The target is the co-chaperonin GroES from the Microgenomates group.

Target sequence: MKKQLNIKPLSGFALIEPEEAEEVTASGIVLPDTAKERPAQGTVLAVGAPIKHPEHEVKAEFKVGDRVLYKKWGGDEIKIGGKEYKLVKFEDVMAVIE

Starting nanobody, numbered sequentially along the chain: EVQLQASGGGFVQPGGSLRLSCAASGYTISRLNMGWFRQAPGKEREFVSAIDKSGSGTTYYADSVKGRFTISRDNSKNTVYLQMNSLRAEDTATYYCAPFSLLPGGLLLLFGDYWGQGTQVTVSS

In silico complex, binder last:
């Protein structure tokens, strides 16, 4: 019998499965400032609801299954069952890789 | 915005077959592990089958359906299928599809409310 856990990003956040390990470990040595400035890559697993404002809303311009570039320092790392995920604000997702 | 719609259910006699489809609008399922789940009235939702995102498409099955059900995917149609053969009364349930991760220790990690309404399978004489 498998246990289940469900993670639902709240308004304005996306859950991403990173490809990041190769960007830090593959080069061996990465300067802290350089590492903070380099975008990371990952797959979007879930997308939270839009952020609603009185006169507009901010919604994701990406979807589940997209491969995206995001700010490496701009999100929170989450470990679940030994695997790493990132919870990232919509504004910190910079591009969809097609 | 993103919807997973399971279809292909119906009434079937014991020993019969059905093929379920799971189509995604607004997803690219080729980068996702996809699974089938089912829920009978009064019971908790249970895992049925899964296909991983790798090029090989490794498949997994609950013990109760091994040898009877076959999962497959067609990335060109952005669709996952479940071929159900030798159906039994205990297979009666609403069937759902969803992306997931399988983690060490048999933990299923789900990513929100992508379940949709599902498709009803009823096995009855």
């Amino acid at each position: 019998m498998k246990k289940q856990l469900n993670i639902k990003p709240l308004s304005g956040f996306a859950l991403i499965e990173p490809e990041e390990a190769e960007e830090v470990t593959a080069s061996g040595i990465v300067l802290p400032d350089t590492a903070k400035e380099r975008p990371a890559q990952g797959t979007v697993l879930a997308v939270g609801a839009p952020i609603k404002h009185p006169e507009h809303e901010v919604k994701a311009e990406f979807k589940v299954g997209d491969r995206v570039l995001y700010k490496k320092w701009g999100g929170d790392e989450i470990k679940i069952g030994g695997k790493e995920y990132k919870l990232v604000k919509f504004e910190d997702v910079m591009a969809v890789i097609e | 915005e993103v919807q997973l719609q399971a279809s292909g259910g119906g009434f079937v006699q014991p020993g019969g077959s059905l093929r379920l489809s799971c189509a995604a609008s607004g997803y690219t399922i080729s980068r996702l592990n996809m699974g089938w789940f089912r829920q009978a009235p009064g019971k908790e939702r249970e895992f049925v089958s899964a296909i991983d995102k790798s090029g090989s498409g490794t498949t997994y099955y609950a013990d109760s359906v091994k040898g009877r059900f076959t999962i497959s995917r067609d990335n060109s149609k952005n669709t996952v299928y479940l071929q159900m053969n030798s159906l039994r009364a205990e297979d009666t349930a609403t069937y759902y599809c969803a992306p997931f991760s399988l983690l060490p220790g048999g933990l299923l990690l789900l990513f929100g409310d992508y379940w949709g309404q599902g498709t009803q399978v009823t096995v009855s004489s």

Every structure and binding outcome here comes from prediction, not measurement.

Q: Does Gly106→Asp improve the binder's predicted binding?

A: No, predicted binding stays about the same. In the binder's CDR3 loop, Gly106 grazes target Lys2 and Lys3, while Asp rests against target Met1. The starting design remains the incumbent.

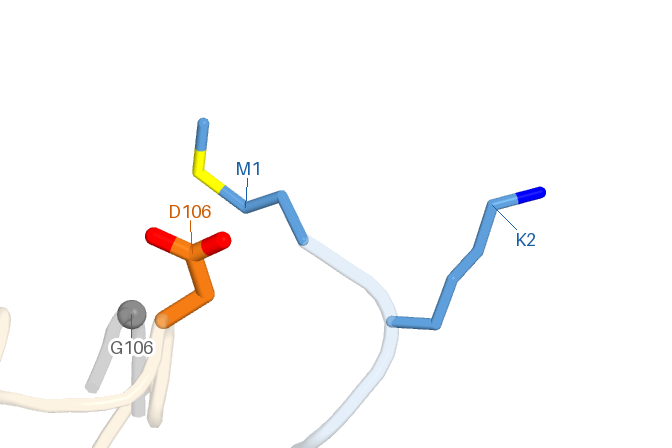
Gly106→Asp near target Met1 and Lys2, with the old side chain gray, the new one orange and target residues blue. Only one of the repeated predictions is pictured each time, with dashes for its possible hydrogen bonds; only those that persist from model to model count as bonds in the text.

Q: True or false: Ser101→Pro + Leu109→Ile + Gly112→Tyr would boost predicted affinity.

A: False; predicted affinity drops sharply, and the complex cannot be modelled reliably. All three lie in CDR3. Ser101 only brushes target Tyr85, but Leu109 nestles against target Leu5, Ile7, Ile80 and Tyr85, and the Gly112 backbone hydrogen-bonds to target Asn6 and Ile7. Reshaping either contact could be costly, though no single edit can be blamed.

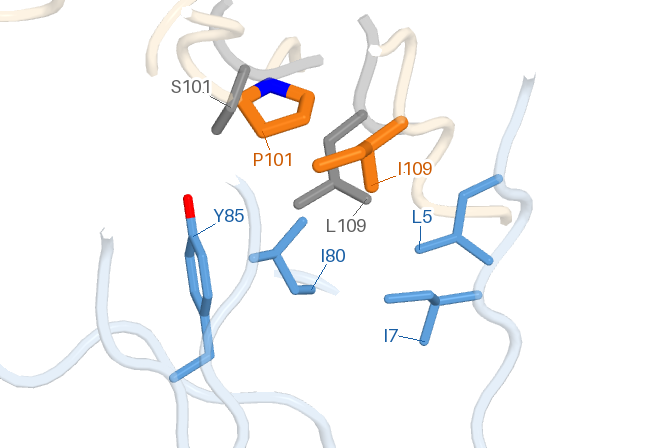
Leu109→Ile and Ser101→Pro with target Leu5, Ile7, Ile80 and Tyr85.

Q: Is Lys53→Arg + Leu103→Val + Leu110→Lys harmful or helpful?

A: Harmful, the model suggests, and no dependable pose emerges. In the incumbent, Lys53 of CDR2 forms a salt bridge with target Glu17. In CDR3, Leu103 leans on target Ile80 and Lys83, and Leu110 pairs its backbone with target Leu5 and Ile7. Arg keeps the charge, Val shortens a hydrophobic side chain and Lys adds a charge, but their effects cannot be separated.

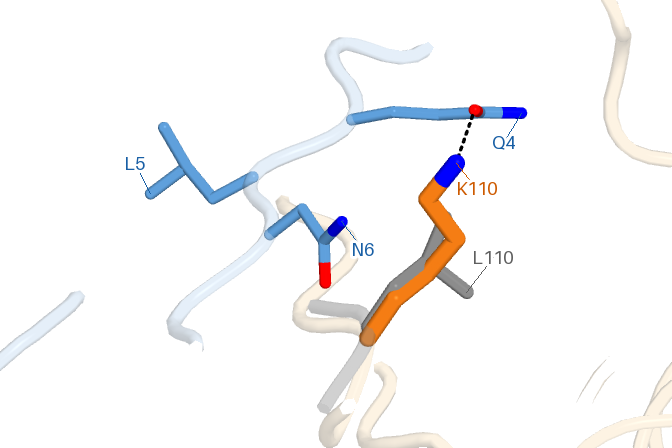
Leu110→Lys beside target Gln4, Leu5 and Asn6.

Q: Does the Phe111→Gln + Gly112→Ser variant gain or lose predicted affinity compared with the incumbent?

A: It loses heavily in the prediction, which cannot place it with confidence. The Phe111 ring in CDR3 covers target Leu15 and Leu45, a greasy patch that polar Gln probably suits poorly. Ser could also disturb the backbone bonds from Gly112 to target Asn6 and Ile7.

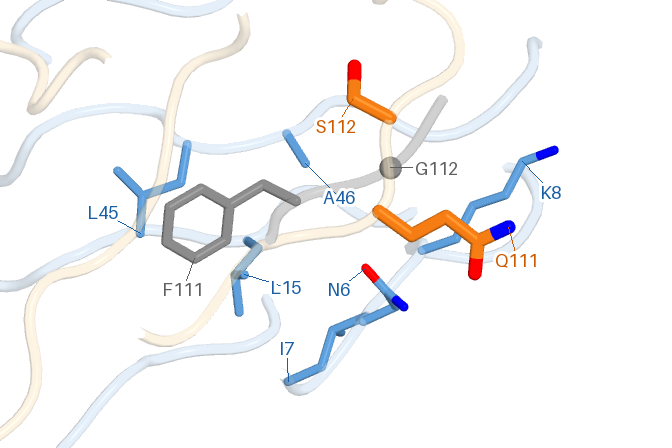
Phe111→Gln and Gly112→Ser near target Asn6, Ile7, Leu15 and Leu45.

Q: True or false: Leu107→Glu weakens predicted binding.

A: False, predicted binding strengthens, and this design becomes the incumbent. Leu107 in CDR3 lies against target Lys3 and Gln4; Glu keeps only the Lys3 contact. An acid may suit this lysine-rich end of the target, although no salt bridge appears. Nearby packing also shifts: binder Phe37 replaces Leu108 against target Gln4, and binder Leu109 replaces Leu110 against target Asn6.

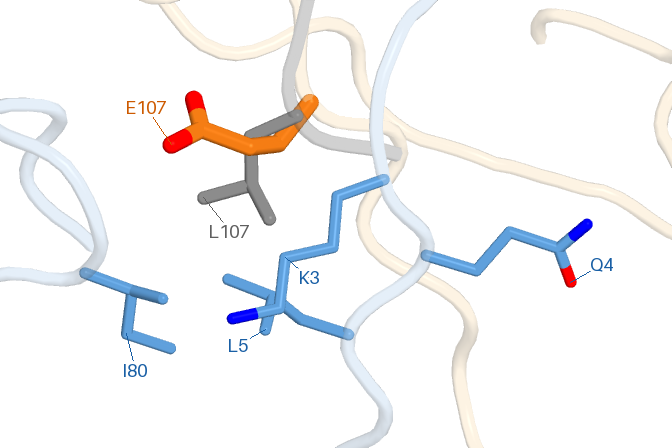
Leu107→Glu beside target Lys3 and Gln4.

Q: Does Arg31→Asp make the modelled binder hold the target better?

A: No, it is predicted to bind far worse, with no trustworthy pose. Arg31 in CDR1 hydrogen-bonds to the backbone of target Gly65 and lies along target Arg67. Asp is shorter and cannot donate that bond, which probably outweighs any attraction to the target's arginine.

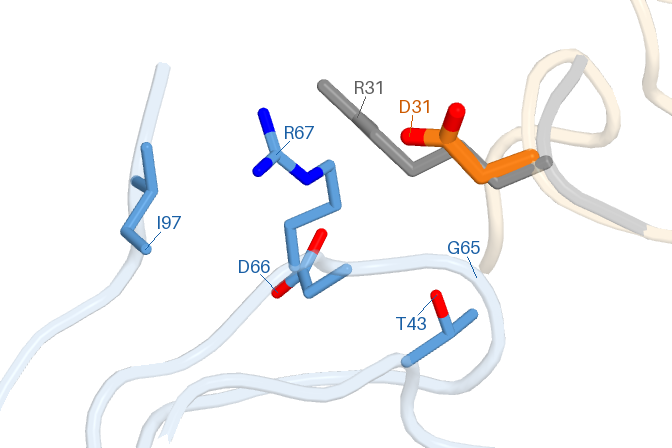
Arg31→Asp near target Gly65, Asp66 and Arg67.

Q: True or false: Gly26→Ala would raise computed affinity.

A: False; computed affinity stays about level. Gly26 in CDR1 skims target Lys63 and Val64, and Ala skims only Lys63. Binder Phe111 picks up target Ile7 and Ala46 without evident benefit, so the edit is not kept.

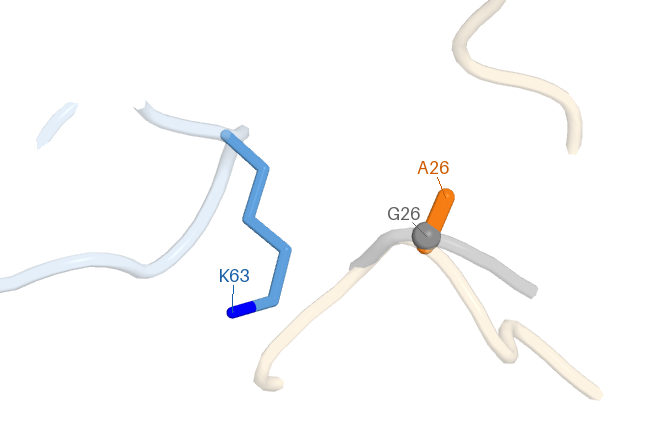
Gly26→Ala beside target Lys63.

Q: Does Leu109→Gln help or harm?

A: It harms predicted binding badly, leaving the docking uncertain. Binder Leu109 sits among target Leu5, Asn6, Ile7, Ile80 and Tyr85, a mostly hydrophobic cluster. Gln is similar in size, so the likely problem is burying a polar amide there.

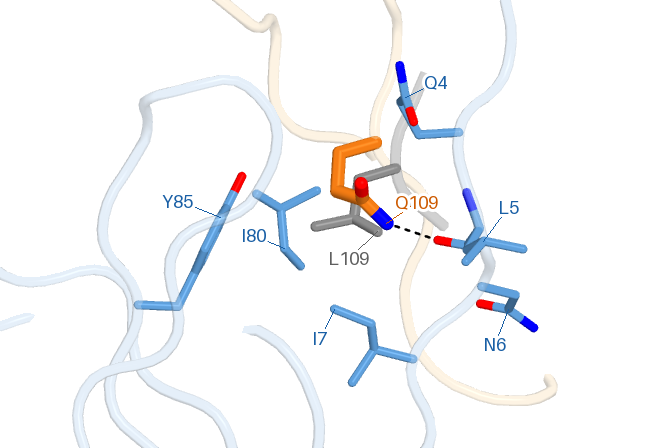
Leu109→Gln among target Leu5, Ile7, Ile80 and Tyr85.

Q: Compared with the incumbent, does Thr28→Ile + Phe111→Glu + Tyr114→Phe gain or lose modelled affinity?

A: It loses much of its modelled affinity and has no reliable pose. Thr28 in CDR1 bonds backbone to backbone with target Val64, and Tyr114 in CDR3 touches target Ala46. Putting charged Glu against target Leu15 and Leu45 is a plausible cause, but the other edits may contribute.

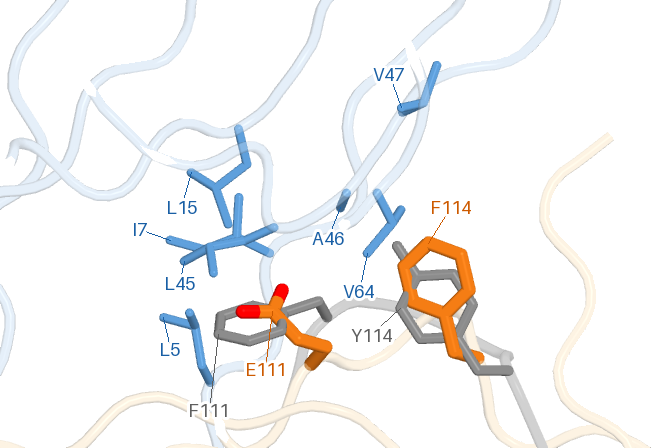
Phe111→Glu and Tyr114→Phe near target Leu15, Leu45, Ala46 and Val64.

Q: True or false: Arg31→Tyr makes for a weaker predicted binder.

A: True, predicted binding weakens. Tyr still lies against target Arg67 but loses the hydrogen bond to target Gly65, and neighboring binder Leu32 slips off target Val64. Together with the Asp result, this suggests that arginine's long reach to the target backbone matters.

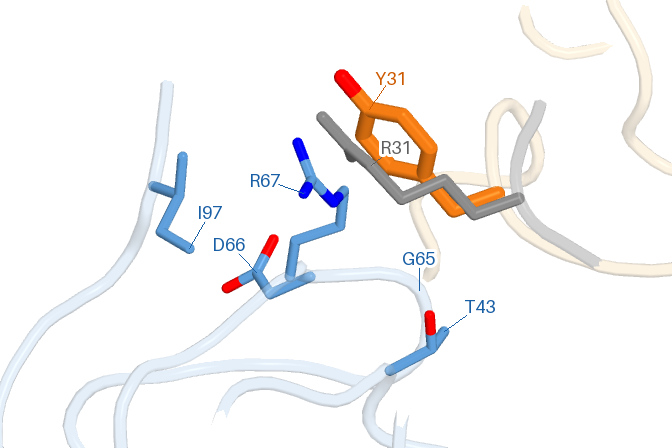
Arg31→Tyr near target Gly65 and Arg67.

Q: Does Gly26→Asp + Ser101→Tyr improve modelled binding?

A: No, modelled binding is far worse, and the binder finds no convincing position. Gly26 has little contact to lose, but the incumbent's Ser101 hydrogen-bonds to target Lys83 and Tyr85. A bulky ring may not fit there, though Asp26 could share the blame.

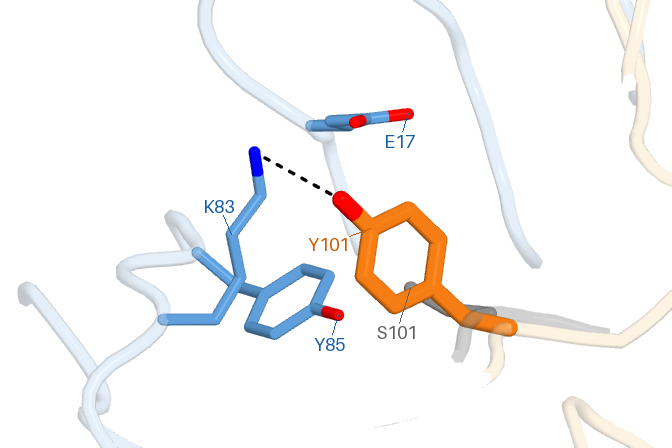
Ser101→Tyr near target Glu17, Lys83 and Tyr85.

Q: True or false: Gly26→Tyr + Phe111→Leu + Asp113→Tyr would boost expected affinity.

A: False; expected affinity falls. Tyr26 remains peripheral, while Tyr113 in CDR3 gains contact with target Lys8 and a bond to the backbone of target Val47. However, Leu111 keeps target Leu45 without reaching Leu15, and binder Gly112 loses its bond to target Ile7. These losses may outweigh the gains.

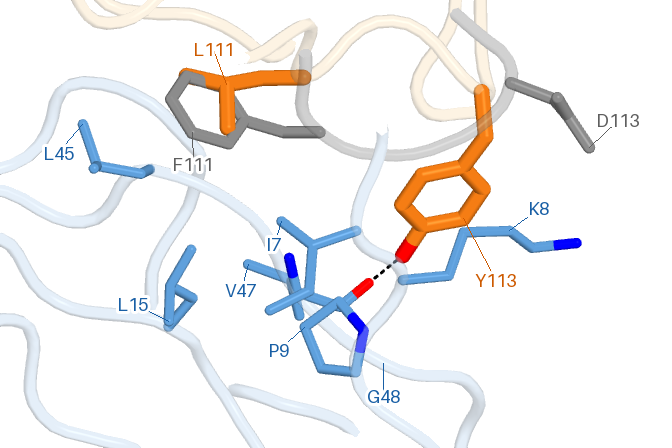
Phe111→Leu and Asp113→Tyr near target Lys8, Leu15, Leu45 and Val47.

Q: Is Asn33→Ser + Leu102→Pro harmful or helpful?

A: Helpful, according to the prediction, and this step gives the new incumbent. The contacts do not explain it. Neither Asn nor Ser at CDR1 position 33 steadily touches the target, and Pro102 merely grazes target Lys83 and Tyr85, where Leu grazed Lys83. Proline might stiffen CDR3 usefully, but neither edit is tested alone.

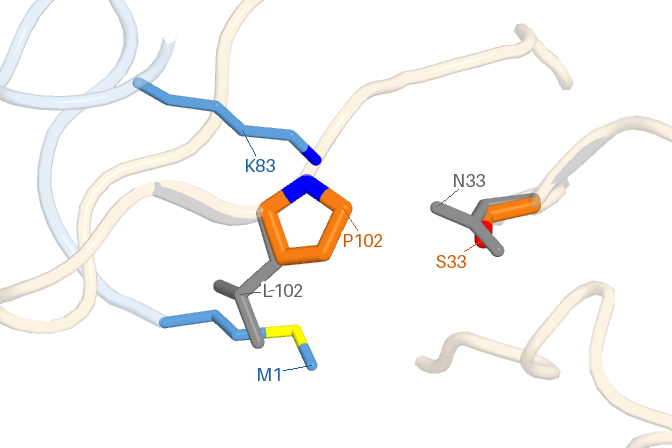
Leu102→Pro and Asn33→Ser, shown with target Met1 and Lys83.

Q: Does the Gly106→Pro variant gain or lose computed affinity against the incumbent?

A: It loses computed affinity. Gly106 only brushes target Lys2, whereas Pro adds a backbone hydrogen bond with target Lys3, so the local contacts do not account for the loss. Proline's restricted backbone may strain this part of the loop.

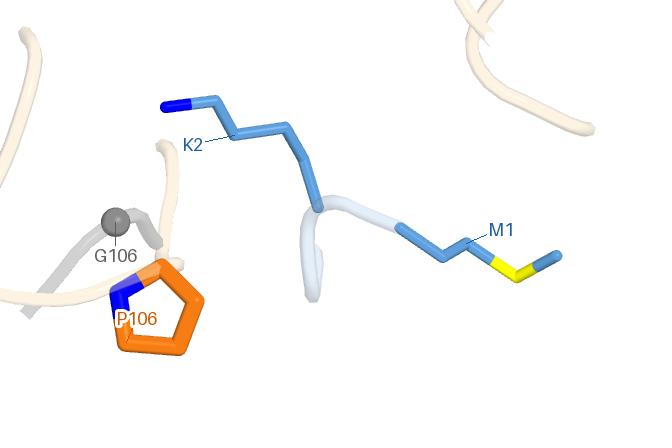
Gly106→Pro near target Met1 and Lys2.

Q: True or false: Gly26→Ala + Phe100→Val + Gly106→Asp weakens modelled binding.

A: False, modelled binding strengthens, and all three edits join the incumbent. Ala26 now rests on target Lys63. Asp106 lies against target Lys2 and bonds with its backbone, apparently extending the pairing between the chains. CDR3 position 100 makes no lasting target contact as Phe or Val. Ala26 and Asp106 were each neutral on earlier incumbents, so the gain may come from Val100, the combination or the changed background.

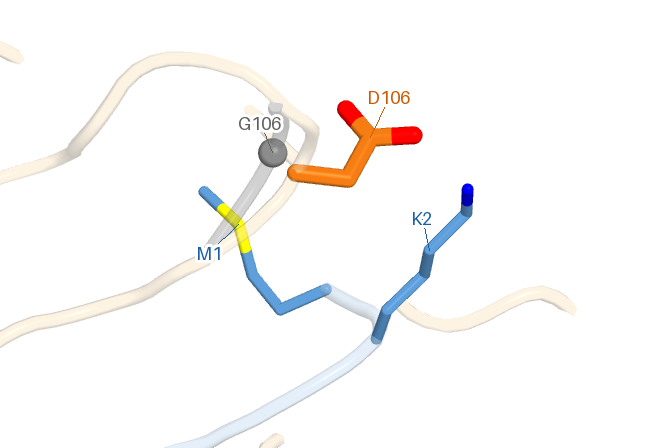
Gly106→Asp beside target Met1 and Lys2.

Q: Does Ser101→Lys give better predicted binding?

A: No, predicted binding is worse. Binder Ser101 hydrogen-bonds to target Lys83 and Tyr85. Lys gives up those bonds for a salt bridge with target Glu17, and brings its positive charge close to target Lys83. Binder Leu103 also loses contact with Lys83. The repulsion and lost bonds probably cost more than the bridge returns.

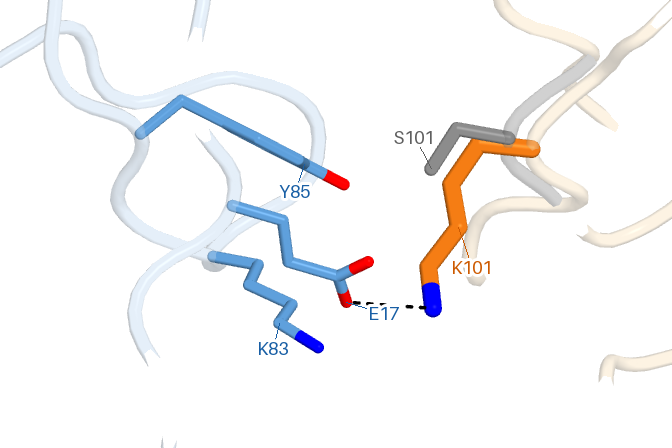
Ser101→Lys among target Glu17, Lys83 and Tyr85.

Q: True or false: Leu108→Gln would increase computed affinity.

A: False; computed affinity goes down and the incumbent stands. Leu108 in CDR3 presses against target Met1 and pairs its backbone with target Lys3 and Leu5. Gln loses these contacts, only skimming target Gln4 and Leu5, and binder Tyr60 lets go of Met1. The hydrophobic side chain seems to help hold the backbone pairing in place.

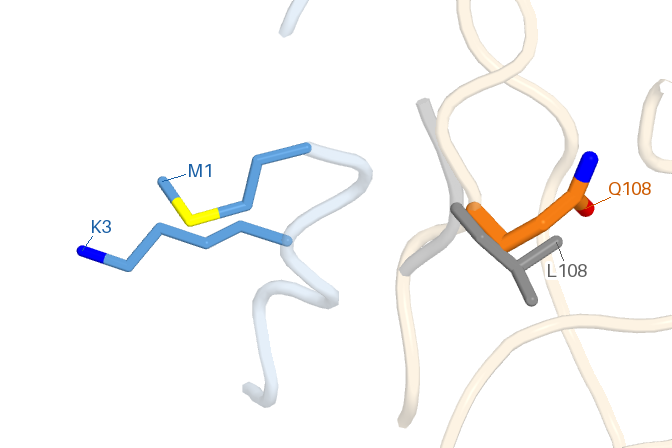
Leu108→Gln near target Met1 and Lys3.

The best design overall comes from step 15 and carries Gly26→Ala + Asn33→Ser + Phe100→Val + Leu102→Pro + Gly106→Asp + Leu107→Glu. It is predicted to bind far better than the start, with moderate confidence in the modelled interface.

Final sequence: EVQLQASGGGFVQPGGSLRLSCAASAYTISRLSMGWFRQAPGKEREFVSAIDKSGSGTTYYADSVKGRFTISRDNSKNTVYLQMNSLRAEDTATYYCAPVSPLPGDELLLFGDYWGQGTQVTVSS

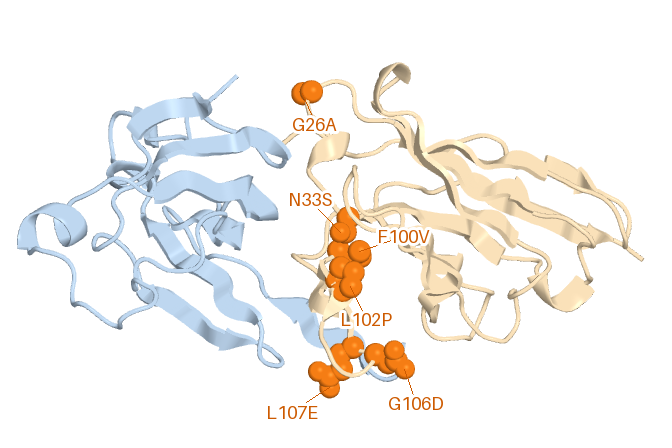
The final complex, with the target pale blue, the binder pale orange and side chains that differ from the start as orange spheres.

The predictions favor a CDR3 whose backbone, from binder position 106 to 112, pairs with the target's N-terminal stretch from Lys2 to Ile7. Hydrophobic side chains anchor it: Leu108 on target Met1, Leu109 among target Leu5, Ile7, Ile80 and Tyr85, and probably Phe111 over target Leu15 and Leu45. Beside the target's N-terminal lysines, an acid is favored at binder position 107 and accepted at 106. Away from that stretch, the models prefer small, polar Ser101 bonding to target Lys83 and Tyr85, and long Arg31 reaching the backbone of target Gly65.

They disfavor polar Gln at binder positions 108 and 109, Lys at 101, Pro at 106, and Asp or Tyr at 31. Replacing binder Phe111 or Gly112 also looks risky, though those edits were only tried in combination.